Researcher: The target is a response regulator from Cystobacterineae: MGPVLIVDDEFGIVEAVRDLLSDEGYRTATALNGRDALERMRQERPSMILLDYMMPVLNGPGVLESMQKDPALRDVPVVMMSASPPDFWQHLPCAGFLPKPFDIEQLLDVVRRMIGPPPLTH

The starting nanobody, numbered sequentially along its chain, is: EVQLVESGGGLVQPGGSLRLSCAASGFTFRWYEMGWFRQAPGQEREFVAGINVVGTVADYSDSARGRFTISRDNAKNTVYLQMNSLKPEDTGVYFCAAGKLVPSIDESTFLYWGQGTQVTVSS

Modeller: Every structure and outcome here comes from prediction, not from measurement.

Researcher: What's the binding outcome of R30K+L111K?

Modeller: A predicted improvement, so this becomes the baseline. In CDR1, Lys30 keeps the salt bridge that arginine makes with target Asp75. Position 111 in CDR3 only grazes target Gln90, before and after. The contacts don't explain the gain, and neither mutation can be credited alone.

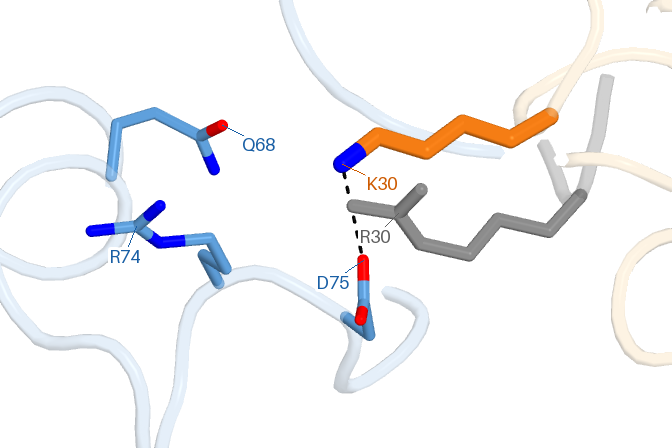
R30K, with the old side chain gray, the new one orange, and target Gln68, Arg74 and Asp75 blue. In every panel, a dashed line is a polar contact in that particular model; the description keeps to bonds found in a majority of the models.

Researcher: Does N52D strengthen the binder's hold on the target?

Modeller: No, predicted binding gets weaker. Asn52 in CDR2 hydrogen-bonds to the backbone of target Met114, whereas aspartate just rests against target Arg113. The amide probably matters because it can donate a hydrogen bond, which a carboxylate cannot.

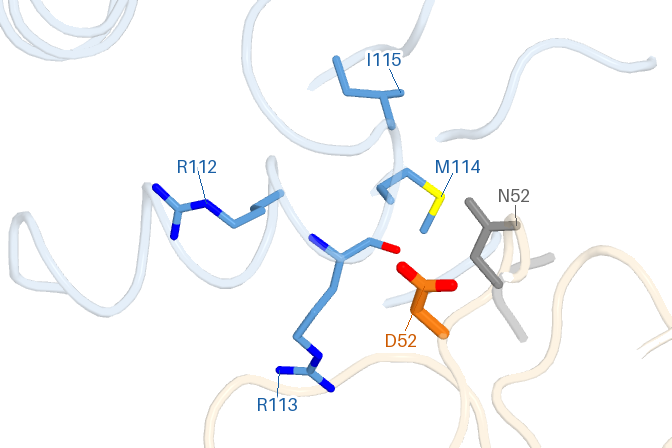
N52D beside target Arg112, Arg113, Met114 and Ile115.

Researcher: Any binding penalty from V54L?

Modeller: None; it's a predicted bonus, and Leu54 joins the baseline. Valine at this CDR2 position hardly reaches target Pro77, while the longer leucine packs against it, plausibly burying more nonpolar surface.

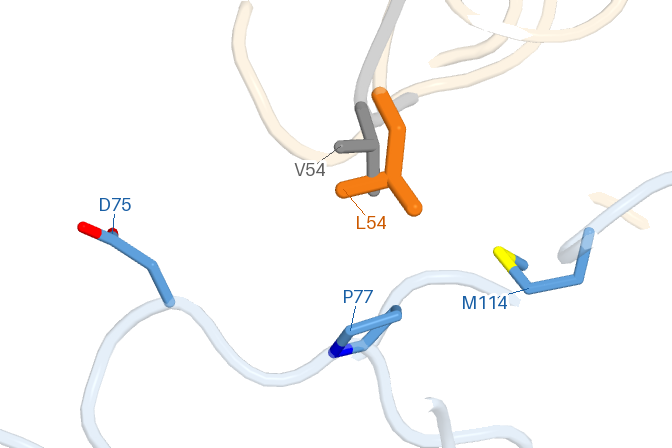
V54L with target Asp75, Pro77 and Met114.

Researcher: Does K100T retain, exceed or fall short of the baseline's binding?

Modeller: It is predicted to fall far short. Lys100 in CDR3 lies against target Trp89 and Gln90 and hydrogen-bonds to the backbone of Gln90, Leu92 and Cys94. Threonine merely brushes target Ala95, and seems too short to reach the carbonyls that suit lysine's charged tip.

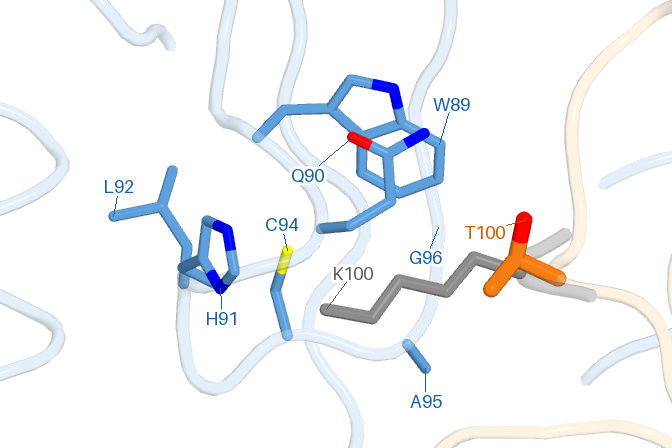
K100T among target Trp89, Gln90, Leu92, Cys94 and Ala95.

Researcher: Summarise the binding consequence of V53F.

Modeller: Greatly reduced binding, as modelled. Val53 in CDR2 sits against target Ala95 and Met114. Phenylalanine keeps both and adds Pro77, but binder Leu54 loses that proline and binder Trp31 loses target Val76. Despite new contacts with target Arg113 elsewhere, the ring appears to crowd its neighbours out.

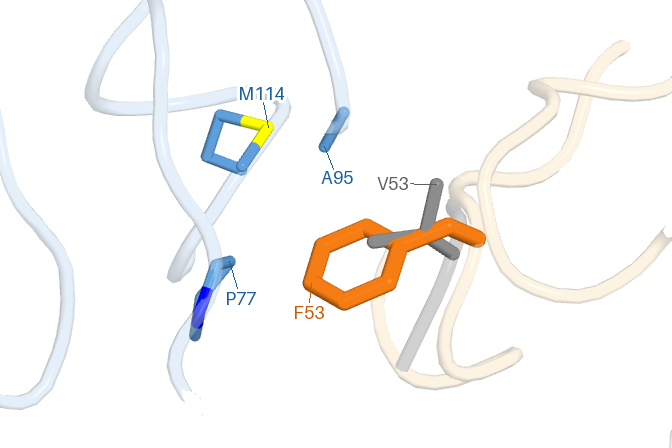
V53F with target Pro77, Ala95 and Met114.

Researcher: What's the outcome of L101K?

Modeller: A large predicted reduction. Leu101 in CDR3 pairs its backbone with those of target Ala95 and Phe97, and packs against Val110 and Arg113. Lysine loses the pairing and the Val110 contact, and brings a positive charge close to Arg113. Binder Trp31 and Val53 also lose some packing. This site likely needs a nonpolar side chain.

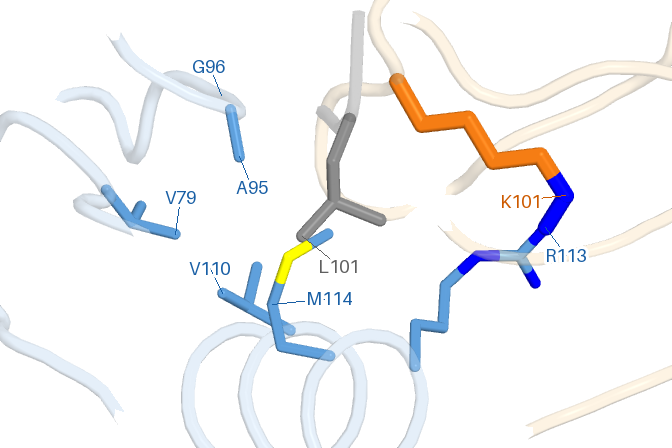
L101K among target Ala95, Val110, Arg113 and Met114.

Researcher: Does G99R strengthen the hold?

Modeller: Yes, it strengthens predicted binding and enters the baseline. Gly99 in CDR3 has no consistent target contact. Arginine sits near target Arg113, a like charge, and binder Ile105 stops packing against that residue. Both changes look unfavorable, so the contacts leave this gain unexplained.

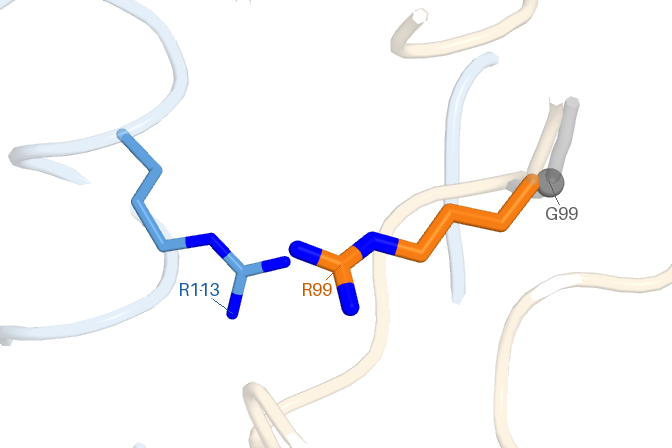
G99R near target Arg113.

Researcher: Any penalty from I105L?

Modeller: None predicted, and no bonus either, so Ile105 stays. In CDR3, isoleucine skims target Arg113 and leucine settles against it, but that extra packing seems to count for little.

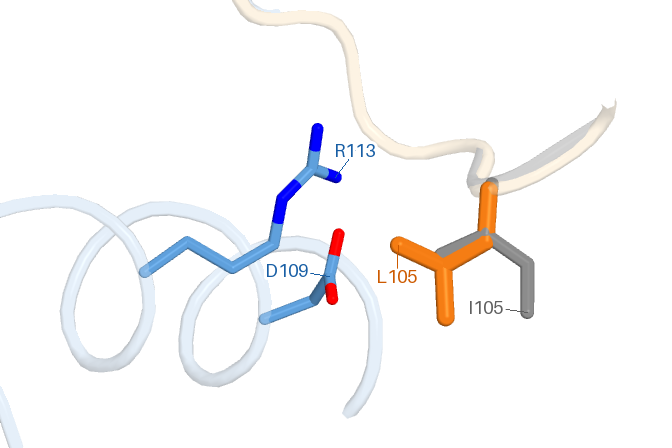
I105L beside target Asp109 and Arg113.

Researcher: How does V102W compare with the baseline?

Modeller: Its computed binding falls far short. Val102 in CDR3 touches target Trp89, and its backbone hydrogen-bonds to target Arg113. Tryptophan keeps both and also reaches target Phe97 and Pro99, but binder Pro103 comes off target Val110. The bulky ring may shift the loop out of its seat.

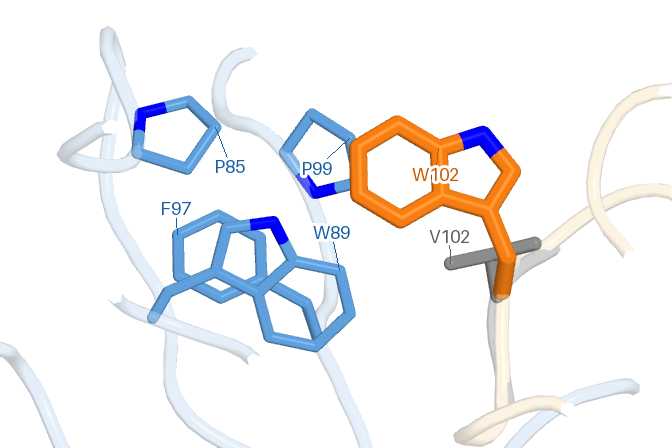
V102W with target Pro85, Trp89, Phe97 and Pro99.

Researcher: Summarise the consequence of V102Q.

Modeller: Essentially unaltered predicted binding, and the baseline keeps valine. Glutamine gives up the packing against target Trp89 but retains the backbone hydrogen bond to Arg113, suggesting that this side-chain contact is dispensable.

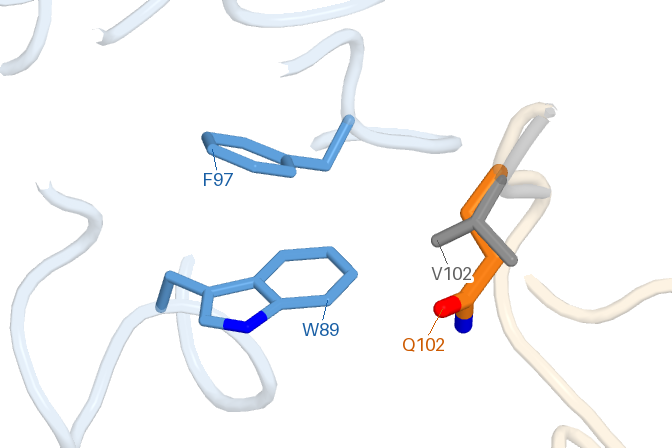
V102Q beside target Trp89 and Phe97.

Researcher: What's the binding outcome of E33Q+V102I?

Modeller: A large predicted reduction. Glu33 in CDR1 forms a salt bridge with target Arg113, which neutral glutamine scarcely contacts. Ile102 loses target Trp89 while keeping its backbone hydrogen bond. Since V102Q tolerates that same loss, the missing charge is the likelier cause, though this trial doesn't separate the mutations.

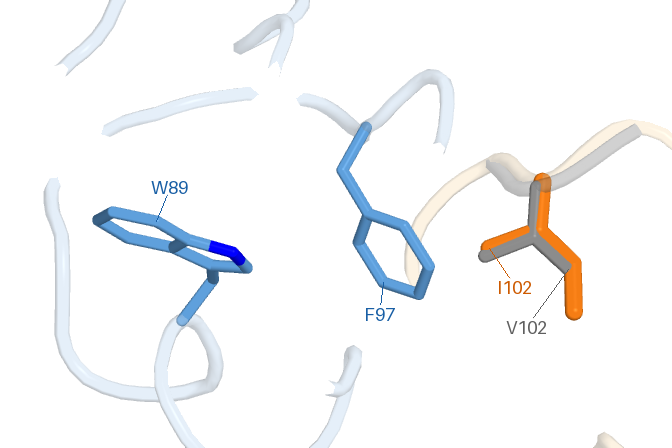
V102I beside target Trp89 and Phe97.

Researcher: Does P103M strengthen the hold?

Modeller: No, modelled binding gets much weaker. Pro103 in CDR3 nestles against target Leu98, Pro99, Gln106 and Val110. Methionine keeps all but Leu98. Beyond that lost contact, the loop may miss the rigidity of proline's ring.

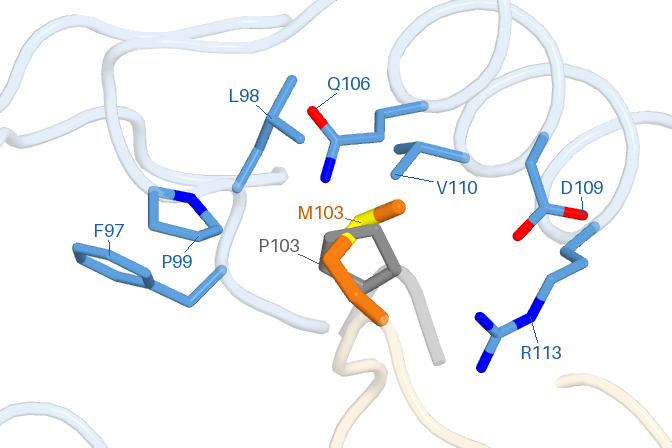
P103M among target Leu98, Pro99, Gln106 and Val110.

Researcher: Any penalty from V53Y+R99Q?

Modeller: Yes, a predicted penalty. Tyr53 trades target Ala95 for Pro77, and binder Leu54 loses Pro77, as it does with V53F. Gln99 removes the like charge near target Arg113 and makes only glancing contact there. Aromatic crowding is plausible again, but giving up Arg99 could also contribute.

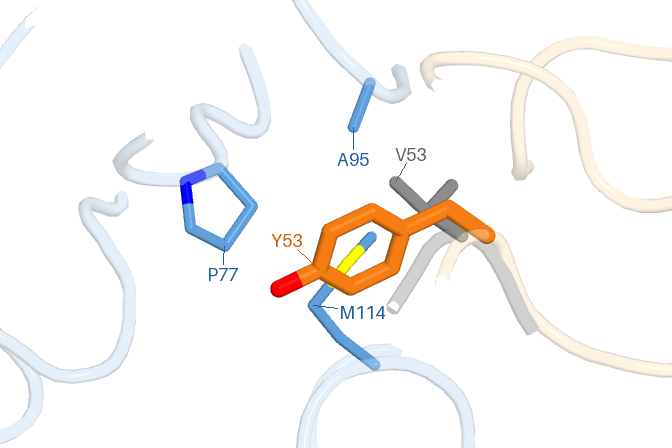
V53Y with target Pro77, Ala95 and Met114.

Researcher: Does S104G retain, exceed or fall short of the baseline's binding?

Modeller: It is predicted to retain it, and Ser104 stays. Serine in CDR3 lightly touches target Asp109 and Arg113, while glycine's backbone hydrogen-bonds to Asp109. The salt bridge to Arg113 passes from binder Glu33 to binder Asp59, and binder Val102 exchanges target Trp89 and Arg113 for Phe97. The gains and losses appear to cancel.

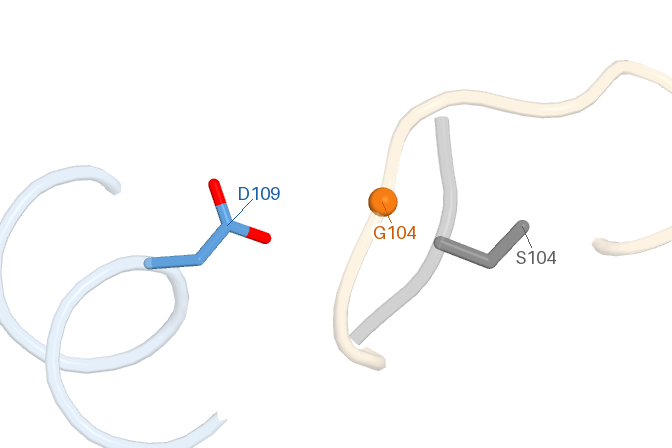
S104G near target Asp109.

Researcher: Summarise the consequence of K30H+V102R.

Modeller: Sharply reduced predicted binding. His30 loses the salt bridge to target Asp75, as might be expected of a shorter, mostly neutral side chain. Arg102 keeps the backbone hydrogen bond to target Arg113 but leaves Trp89. Either mutation, or both, could be responsible.

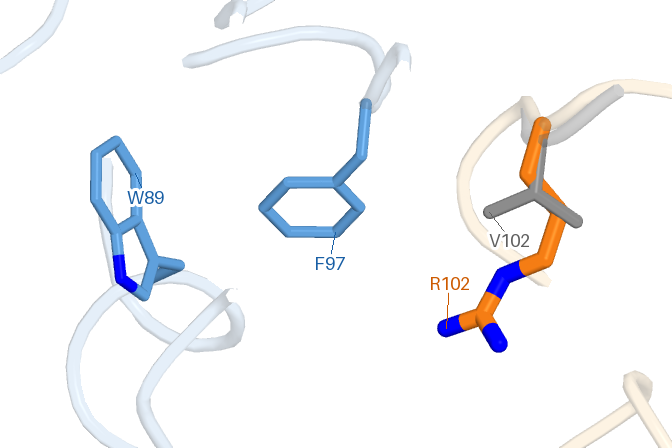
V102R beside target Trp89 and Phe97.

Researcher: What's the outcome of K100V?

Modeller: A predicted reduction. Valine finds target Phe97 but loses lysine's packing and hydrogen bonds along target Trp89 to Cys94. Binder Leu101 also loses its backbone bond to target Ala95. Like threonine, this short, branched residue seems unable to replace a long hydrogen-bond donor.

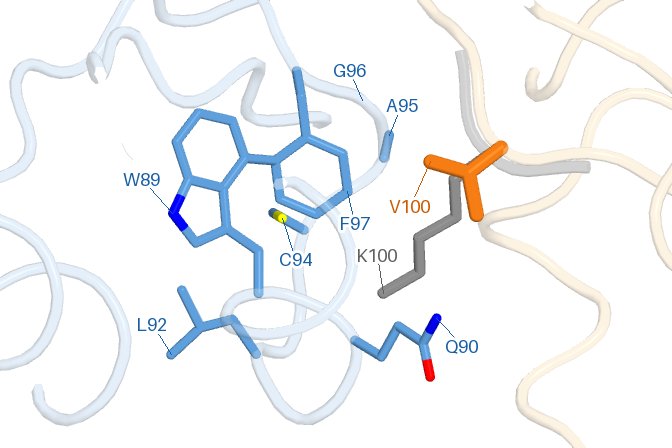
K100V among target Trp89, Gln90, Leu92, Cys94 and Phe97.

Researcher: Does W31F+R99E strengthen the hold?

Modeller: No, it is predicted to weaken it. Trp31 in CDR1 spreads across target Asp75, Val76, Pro77, Pro93, Cys94 and Ala95, while phenylalanine covers only Pro93 and Cys94. Glu99 grazes target Arg113 without forming a salt bridge, despite their opposite charges. The smaller ring may be costly, but its effect can't be separated from losing Arg99.

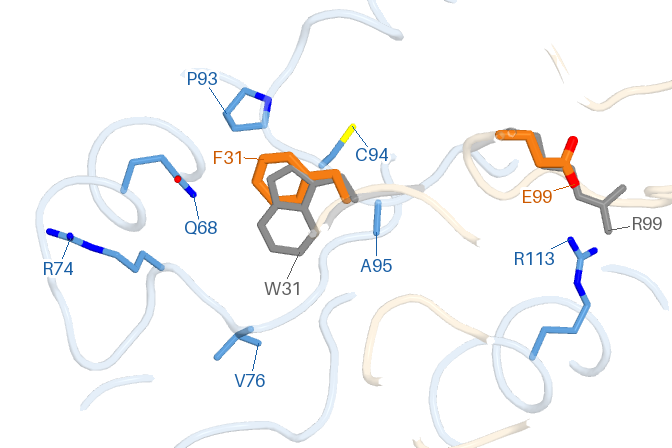
W31F+R99E with target Val76, Pro93, Cys94, Ala95 and Arg113.

Researcher: Which design ranks best overall?

Modeller: The one carrying R30K+V54L+G99R+L111K. It ranks far above the start, and its interface is predicted with confidence. Its sequence is: EVQLVESGGGLVQPGGSLRLSCAASGFTFKWYEMGWFRQAPGQEREFVAGINVLGTVADYSDSARGRFTISRDNAKNTVYLQMNSLKPEDTGVYFCAARKLVPSIDESTFKYWGQGTQVTVSS

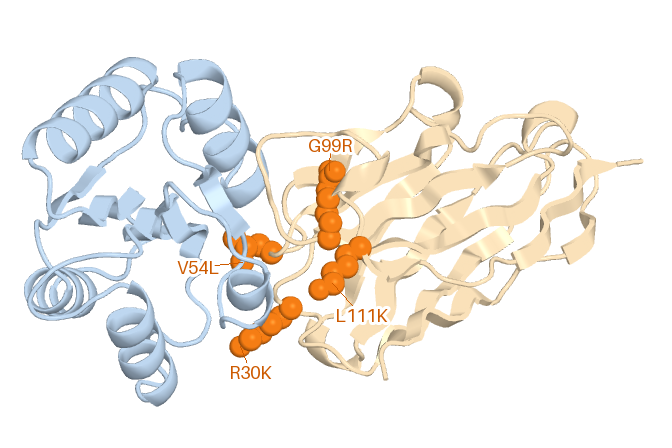
The whole final complex, with the target pale blue, the binder pale orange and the side chains that differ from the start as orange spheres.

Researcher: What does this target want from a binder?

Modeller: The predictions favor a CDR3 anchored by Lys100, Leu101 and Pro103. That means a long donor reaching the target backbone at Gln90, Leu92 and Cys94, a nonpolar residue against target Val110, Arg113 and Met114 with its backbone pairing intact, and a compact ring beside target Leu98 and Pro99.

In CDR2, they favor an amide at 52, a small hydrophobic residue at 53, and leucine at 54 to reach target Pro77. In CDR1, they lean toward Lys30 facing target Asp75, a broad Trp31, and an acidic Glu33 facing target Arg113, although that evidence comes from paired mutations, as does the case for binder Lys111. Arginine is preferred to glycine at binder position 99, for reasons the contacts don't show.

There is some latitude, since V102Q, S104G and I105L each leave predicted binding about level. The changes to avoid in the binder are aspartate at 52, aromatics at 53, short side chains at 100, lysine at 101, tryptophan at 102 and methionine at 103. A larger side chain can touch more of this target and still lower predicted binding, apparently by displacing its neighbours.